The target is a cytochrome c oxidase copper chaperone from flowering plants, possibly one domain of it.

Target sequence: MGNSTSVKTEASDSAEQPAAPAPAPETKPKKKICCACPDTKKLRDDCIVQNGEDACGKFIEAHLQCLRAEGFNV

Starting nanobody, numbered straight along the chain: QVQLQESGGGLVQAGGSLRLSCAGSGRTEDASAFAWFRQAPGKEREFVSSIDVRPPFTVYRDSVKGRFTIARDNAANAVYLQMNSLKPEDTAVYYCAAEFEDEDDDYWGQGTQVTVSS

Predicted structure:
Amino acid sequence: MGNSTSVKTEASDSAEQPAAPAPAPETKPKKKICCACPDTKKLRDDCIVQNGEDACGKFIEAHLQCLRAEGFNV
Amino acid sequence: QVQLQESGGGLVQAGGSLRLSCAGSGRTEDASAFAWFRQAPGKEREFVSSIDVRPPFTVYRDSVKGRFTIARDNAANAVYLQMNSLKPEDTAVYYCAAEFEDEDDDYWGQGTQVTVSS
């Protein structure tokens, strides 16, 4: 067992994820913005109908976050 | 049947304004939303703004918030995009789209060219 080995570890940045967003299709074929994220959209819309838009900021933001996760730049 | 016709494009200097119009015919009154998209040469078509119909609600691409305003005139069966503080990067062909919840396909106009010179 007489092996003395110094191991240097390089924190190589070769594992950098290309920040290039994955090459998205030219269009998002099945996701219309009217209809994407239906659960958060329903919650937002129900709040707006009942309370007016000014009272619904949390639901609006939740829907925007879901849209961003679907690839919309909003 | 759905038909959309964009108009109002043109050449404008940076900092200027344009208003795009999208005239609809056919069943566009049944649409769930209308949207504007744009496409510059060599780039993907990208979302610009939308307006839901019921209830009314507007969404904007982050880079155009505060500069562009989408509006719908139900009586005229038209959608507008008021574009202020235009920048060269806004140069593109702008497309109007009508979106229906019960259909997979969007309906699109033929596009109108917007060119912003610096």

Everything called binding here, like every structure and every outcome, is a computer's prediction and not a laboratory measurement.

The first round takes Phe100→Trp, in the nanobody's third CDR loop. Phe100 meets the target through its backbone, which hydrogen-bonds to the target's Lys32. By the score, the mutant is level with the reference, so the reference stays. Trp100 keeps that backbone bond, although the binder's Ala33 loses its contact with the target's Cys34. A bond made by the backbone probably depends little on which aromatic ring the residue carries.

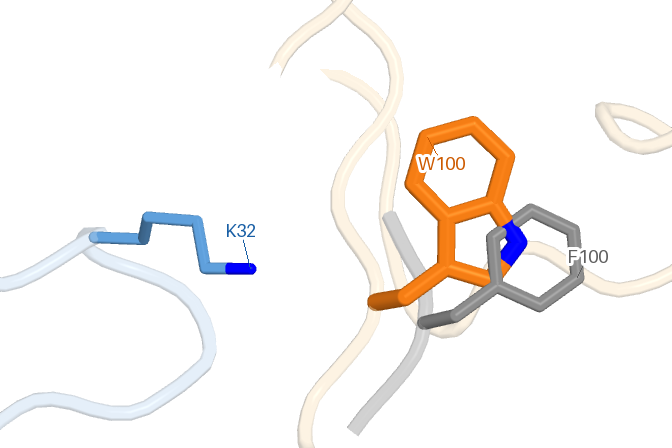
Close-up of Phe100→Trp near the target's Lys32, with the old side chain in gray, the new one in orange and the target in blue. Throughout, dashed lines are the polar contacts of just the one model drawn; some don't hold up in repeat predictions, and the text doesn't count them.

The next mutation is Asp106→Glu, near the end of the same loop. Asp106 lies against the target's Lys32 and forms a salt bridge with it. What does one extra carbon do? Nothing the model can separate from the reference, which we keep. Glu106 still rests on Lys32, but the salt bridge is no longer seen. The negative charge remains nearby, which may be enough.

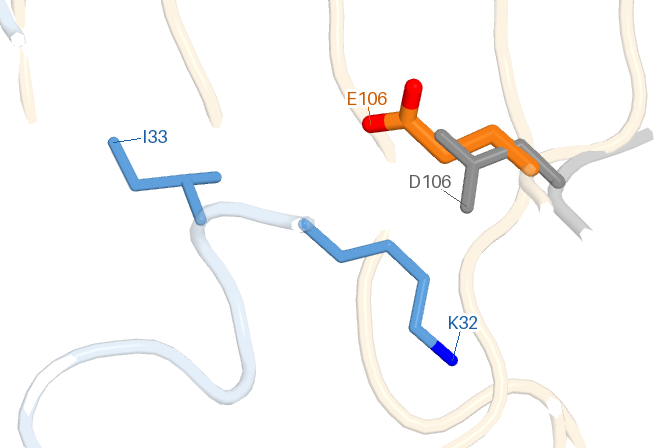
Asp106→Glu beside the target's Lys32 and Ile33, with the old binder laid onto the new pose.

Now we move to the second CDR loop, for Pro55→Ser. Pro55 sits against Asp45, Ile48 and Val49 on a target helix. The mutant is predicted to bind more weakly, and the reference holds. The model no longer places the binder with confidence, so there are no new contacts to read. Serine is smaller and more polar than proline, and so likely a poorer partner for Ile48 and Val49.

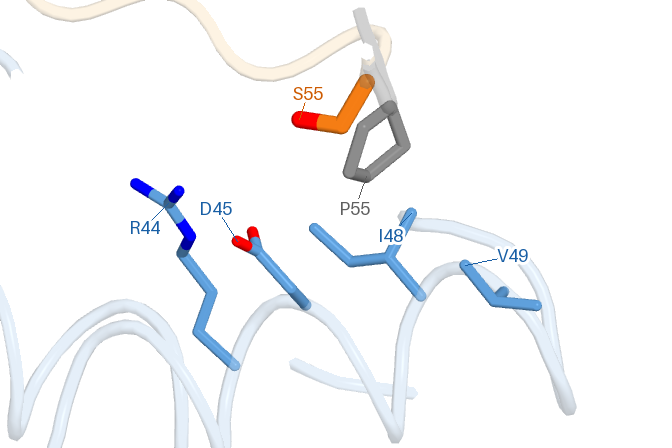
Close-up of Pro55→Ser, with the target's Arg44, Asp45, Ile48 and Val49.

Back in the third loop, we try Glu99→Asp. Glu99 touches the target's Lys32 and Cys34, and its side chain hydrogen-bonds to the backbone of Cys34. The shorter acid comes out on a par with the reference, which carries on unchanged. Asp99 still reaches Cys34 and now pairs with Lys32 in a salt bridge, while the binder's Asp62 and Lys65 pick up contacts with the target's Val74. The new salt bridge may make up for the lost hydrogen bond.

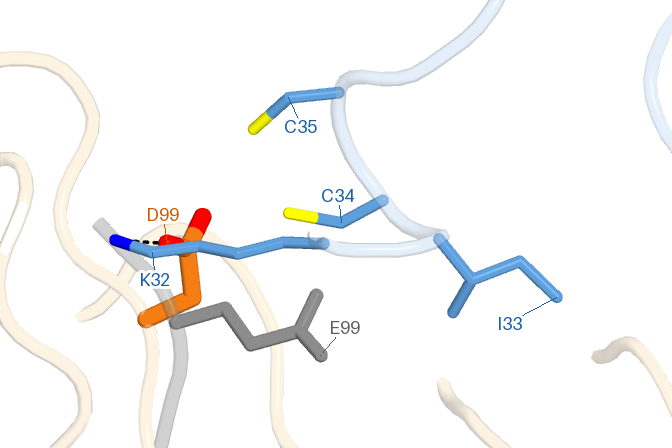
Close-up of Glu99→Asp, with the target's Lys32, Ile33, Cys34 and Cys35.

This round changes three acidic residues of that loop together: Glu99→Arg/Glu101→Arg/Asp105→Asn. Glu99 has the contacts just described, Glu101 lies on the target's Cys35, and Asp105 only grazes Lys32. The triple mutant is less likely to bind, by the model, and is set aside. Its pose is uncertain. Two new positive charges close to the target's Lys32 would be expected to repel it, but we can't say which mutation does the harm.

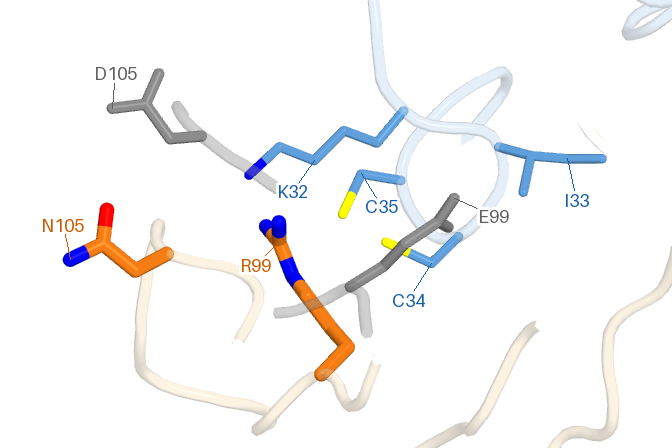
Close-up of Glu99→Arg and Asp105→Asn, with the target's Lys32, Ile33, Cys34 and Cys35.

Next comes Phe57→Met/Val59→Ala/Phe100→Ile. In the second loop, Phe57 covers the target's Arg44, Ile48, Glu53 and Ile60, while Val59 touches Val74. Phe100 offers its backbone bond to Lys32. This combination is inferior by a wide margin, by the score, and the reference stays. The model finds no pose it trusts. Trimming Val59 to alanine removes nonpolar surface facing Val74, which may contribute, but the three changes can't be told apart.

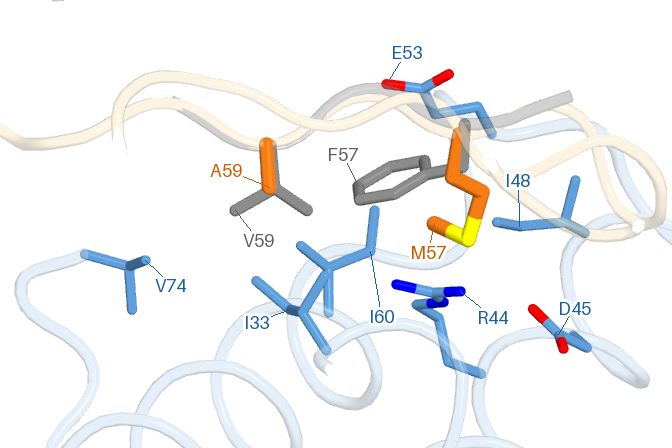
Phe57→Met and Val59→Ala, the variant laid onto the earlier design's pose, with target residues including Arg44, Ile48, Ile60 and Val74.

A single mutation follows, Asp105→Glu. Asp105 makes only marginal contact with the target's Lys32. Binding is predicted to be unchanged, and so is our reference. Glu105 is just as marginal. With the charge kept and so little contact at stake, that is no surprise.

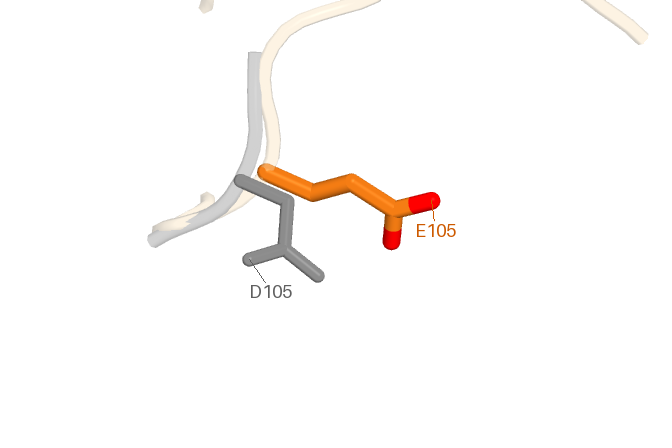
Close-up of Asp105→Glu, where no target residue is close enough to be drawn.

In the first CDR loop, we take Ser32→Ile. Ser32 has only a glancing contact with the target's Cys34. The mutant neither gains nor loses ground by the score, and the reference remains. Ile32 does settle onto Cys34, but the neighboring Ala33 gives up its own contact there. One nonpolar contact seems to have replaced another.

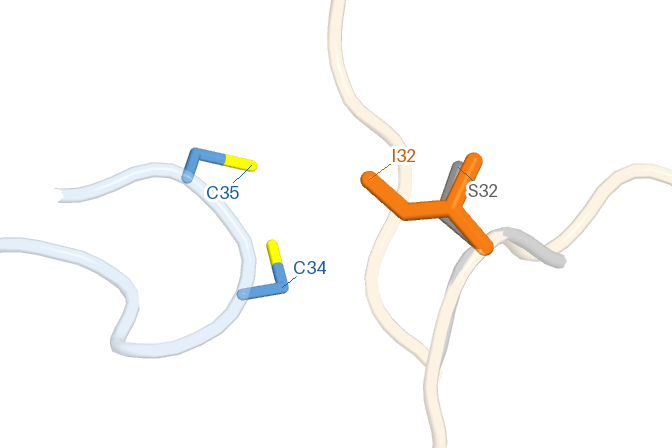
Ser32→Ile near the target's Cys34 and Cys35, with the old binder laid onto the new pose.

We return to the second loop with Asp52→Tyr/Phe57→Leu/Val59→Ala. Asp52 has a salt bridge with the target's Arg44, but also sits near the like charge of Asp45. Phe57 and Val59 hold the nonpolar contacts we have already met. The triple mutant is predicted to impair binding severely, so we don't carry it forward. Again there is no reliable pose. Tyrosine cannot replace the salt bridge to Arg44, and alanine is once more small for Val74; either could matter.

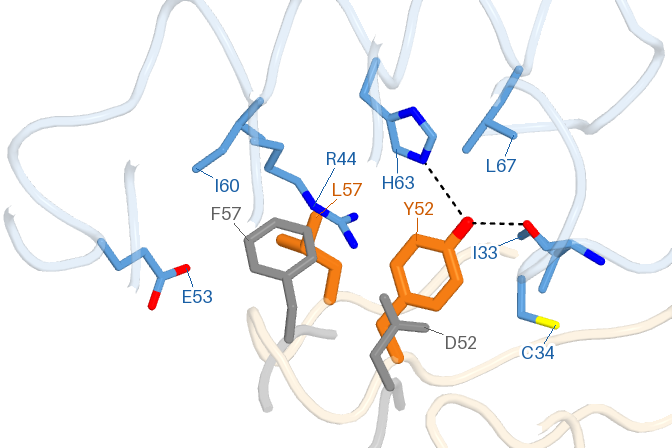
Close-up of Asp52→Tyr and Phe57→Leu, with target residues including Arg44, Glu53, Ile60 and Leu67.

The next set is Pro55→Glu/Phe57→Gln/Glu99→Asp. Pro55 and Phe57 lie on the target's helices, and Glu99 is at Cys34 and Lys32. By the model, this one is far less likely to bind, and the reference survives. No dependable contacts remain to describe. Glu99→Asp is harmless on its own, so suspicion falls on the second loop, where polar or charged side chains now face Ile48, Val49 and Ile60.

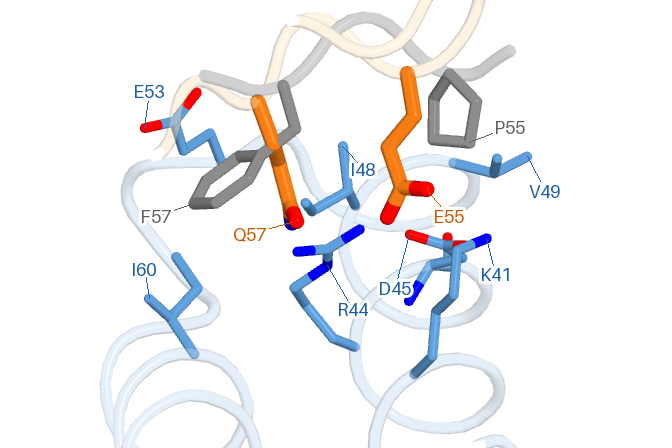
Pro55→Glu and Phe57→Gln, the variant laid onto the earlier design's pose, with target residues including Asp45, Ile48, Val49 and Glu53.

Then we have Pro55→Gly/Phe57→Glu/Glu103→Asp. The first two positions are familiar; Glu103, in the third loop, hydrogen-bonds to the target's Lys32 through its backbone. The set is inferior by the score, and the reference stands. The pose is not trustworthy. A glutamate at 57 would bring negative charge toward the target's own Glu53, a plausible source of repulsion, though not an isolated one.

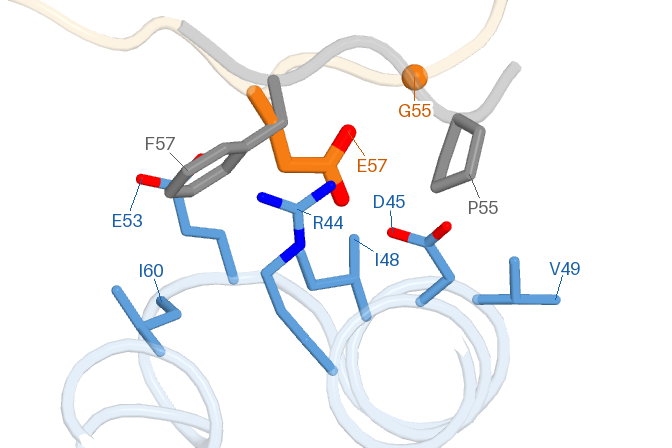
Phe57→Glu and Pro55→Gly, the variant laid onto the earlier design's pose, with target residues including Arg44, Ile48, Glu53 and Ile60.

Here the mutations are Asp52→Thr/Pro55→Phe/Phe100→Ala. They touch the salt bridge to Arg44, the contact with Asp45, Ile48 and Val49, and the backbone bond to Lys32. Predicted binding is weaker, and we keep what we have. The model can't settle on a pose. Threonine has no charge to offer Arg44, which may hurt, but the blame is shared among three changes.

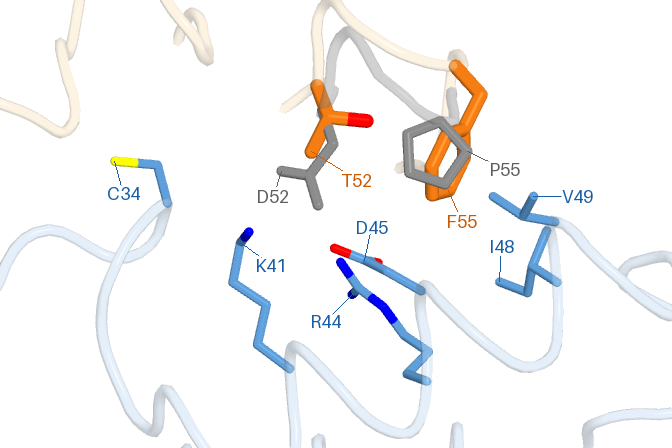
Close-up of Pro55→Phe and Asp52→Thr, with target residues including Arg44, Asp45, Ile48 and Val49.

The third loop again: Glu101→Arg/Glu103→Phe/Asp104→Glu. Glu101 lies on the target's Cys35, Glu103 bonds to Lys32 through its backbone, and Asp104 scarcely reaches Lys32. This triple is predicted to impair binding, leaving the reference in place. Its contacts can't be read with confidence. It makes the loop less negative near Lys32, a likely handicap.

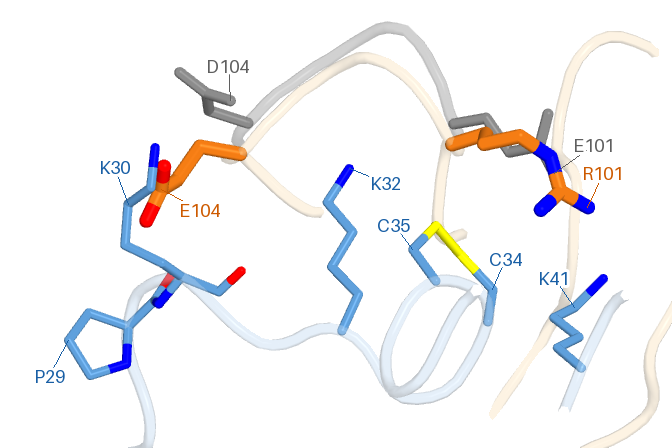
Glu101→Arg and Asp104→Glu, the variant laid onto the earlier design's pose, with target residues including Lys30, Lys32, Cys34 and Cys35.

Pro55→Lys now tests position 55 alone. The proline, remember, touches the target's Asp45, Ile48 and Val49. Lysine could in principle pair with Asp45. Even so, the mutant is less likely to bind, by the model, and the reference continues. No confident placement emerges. A long, charged chain is probably a poor match for Ile48 and Val49.

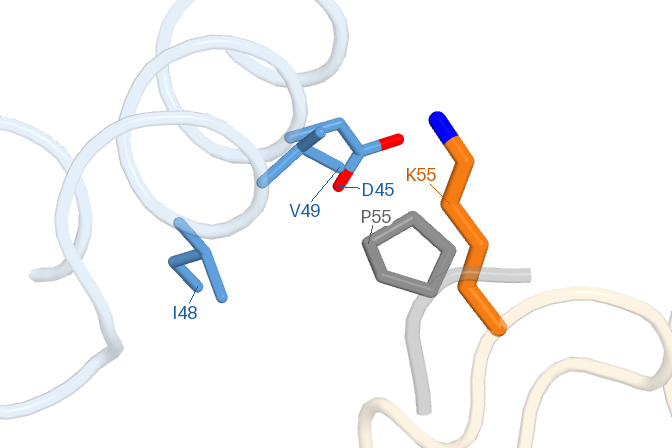
Close-up of Pro55→Lys, with the target's Asp45, Ile48 and Val49.

The following round combines Asp52→Gln/Phe57→Ile/Asp104→Glu. Asp52 balances its salt bridge with Arg44 against the nearby Asp45, Phe57 covers Arg44, Ile48, Glu53 and Ile60, and Asp104 is at the edge of Lys32. This design is predicted to bind much more tightly, and it becomes the new reference. Gln52 hydrogen-bonds to the target's Lys41, Arg44 and Asp45; Ile57 keeps every partner Phe57 had; Glu104 remains marginal. Ala33 loses Cys34. A neutral glutamine may suit this mixed-charge patch by removing the clash with Asp45, but the gain belongs to the set.

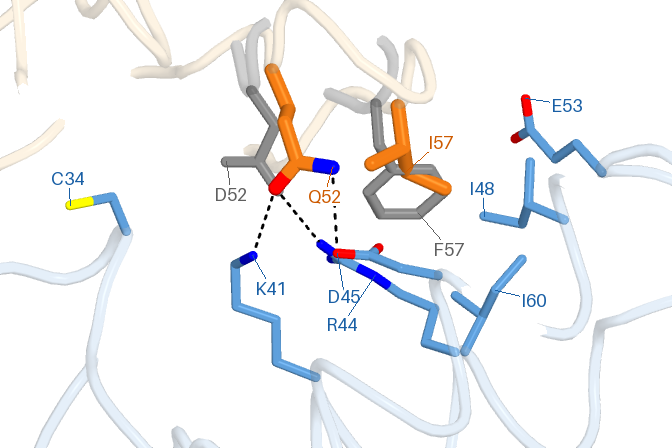
Close-up of Phe57→Ile and Asp52→Gln, with target residues including Lys41, Arg44, Asp45 and Ile48.

On that new reference we place Glu99→Leu. Glu99 now touches only the target's Cys34. The change is superior by a large margin, by the score, and we adopt it as the reference. Leu99 stays on Cys34, while Ser32 gains Cys34, Glu101 gains Cys35, and the backbone of Asp102 bonds to Lys32. This is a single mutation, so the credit is its own. A nonpolar side chain probably suits Cys34 better than a charged one.

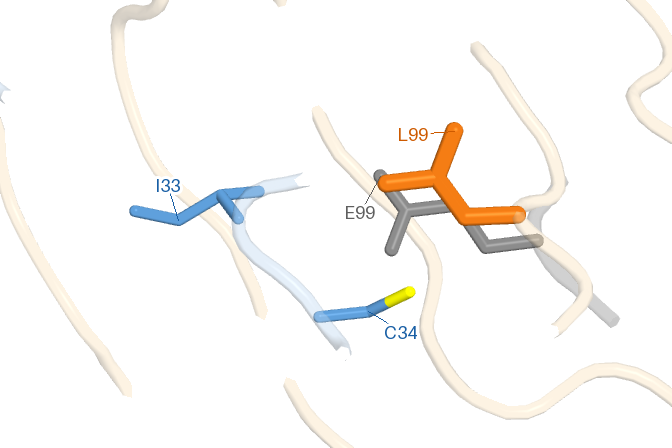
Close-up of Glu99→Leu, with the target's Ile33 and Cys34.

Pro55→Phe comes back, this time alone. Pro55 still rests on Asp45, Ile48 and Val49. The mutant is predicted to bind far more weakly, and we stay with the reference. Phe55 holds on to Val49 only. Gln52 loses its bond to Asp45, Ile57 loses Glu53, and the backbone bond to Lys32 passes from Asp102 to Glu103. Phenylalanine is nonpolar too, so bulk is the likelier problem.

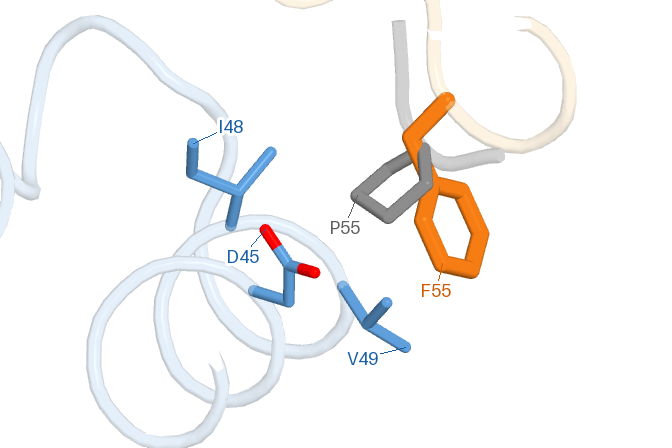
Close-up of Pro55→Phe, with the target's Asp45, Ile48 and Val49.

Next, Ser50→Met/Ile57→Met/Glu103→Tyr. Ser50 just brushes the target's Ile33, Ile57 covers its usual helix residues, and Glu103 lies on Lys32. The result is a tie by the score, and the reference is retained. Met50 gains Ile33 and Cys34, and Met57 matches the contacts of Ile57, but Tyr103 has no steady partner. Ser32 and Glu101 lose their cysteine contacts, and backbone bonds to Lys32 shift from Asp102 to Glu101 and Glu104. Gains and losses seem to offset each other.

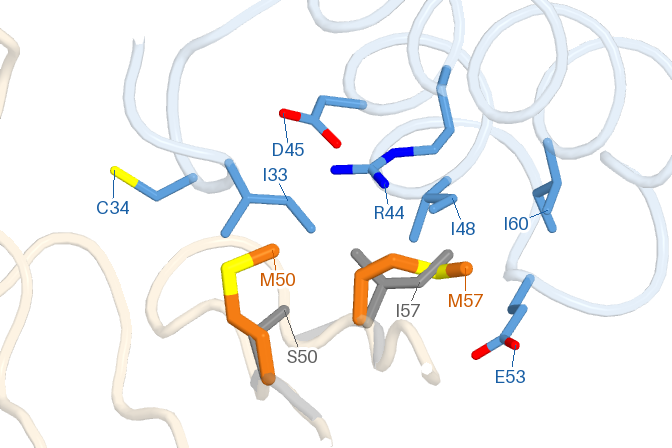
Close-up of Ile57→Met and Ser50→Met, with target residues including Ile33, Cys34, Ile48 and Ile60.

The last round is Ser50→Thr/Asp102→Asn/Asp106→Phe. Ser50 barely meets Ile33, Asp102 gives Lys32 a backbone bond, and Asp106 gives it a salt bridge. By the model, this set is much less likely to bind, and the reference is final. The pose is unreliable. Two negative charges near Lys32 are gone, a probable cost, though the mutations aren't separated.

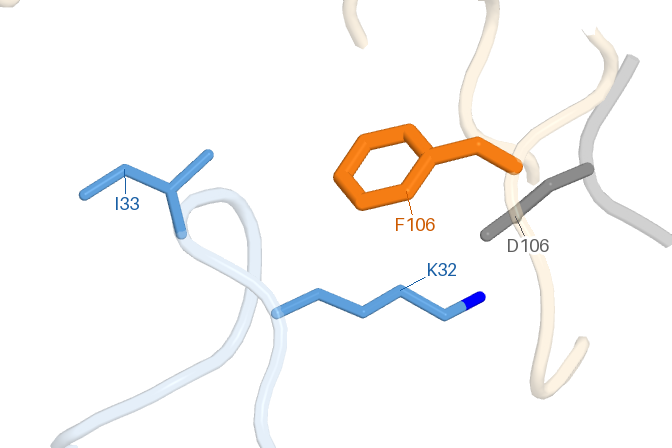
Asp106→Phe, the variant laid onto the earlier design's pose, with the target's Lys32 and Ile33.

So the best design overall is the starting nanobody with Asp52→Gln/Phe57→Ile/Glu99→Leu/Asp104→Glu, predicted to bind far better than the start.

Final sequence: QVQLQESGGGLVQAGGSLRLSCAGSGRTEDASAFAWFRQAPGKEREFVSSIQVRPPITVYRDSVKGRFTIARDNAANAVYLQMNSLKPEDTAVYYCAALFEDEEDDYWGQGTQVTVSS

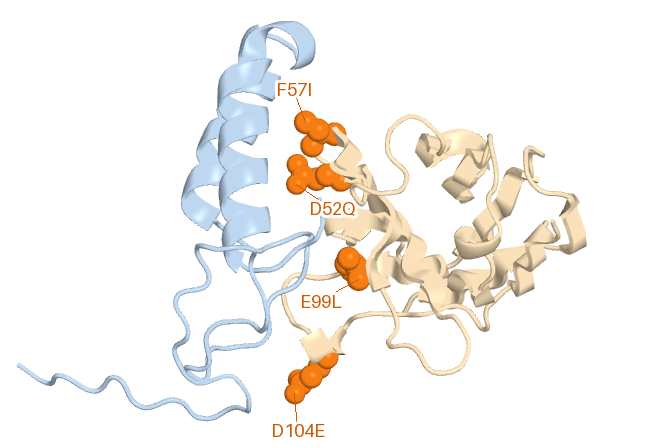
The whole final complex, target in pale blue and binder in pale orange, with the side chains that differ from the start as orange spheres.

What, then, does this target want from a binder? On its helices, the predictions favor a compact, nonpolar residue at binder position 55, and proline is the only one that holds up: serine, lysine and phenylalanine each fail alone. Position 57 wants a nonpolar side chain over Ile48 and Ile60. Isoleucine and methionine both appear in designs that hold up, while glutamine and glutamate appear only in losing sets. Val59, against Val74, is best left alone, since both sets that cut it to alanine do badly, though neither isolates it. At position 52, between Arg44 and Asp45, glutamine is the favored choice, with the caution that it arrived in company.

Around the target's loop, position 99 favors leucine on Cys34. Near Lys32, the predictions favor keeping the third loop negative: swapping one acid for the other at 105 or 106 costs nothing, whereas the sets that bring in arginine, or take the charge from 102 and 106, all lose. Glu103 looks more forgiving, as tyrosine is tolerated there in one set. Phe47 and Asp62 also touch the target, at Ile33, Val74 and Asn73, but no round changes them, so their importance remains an open question.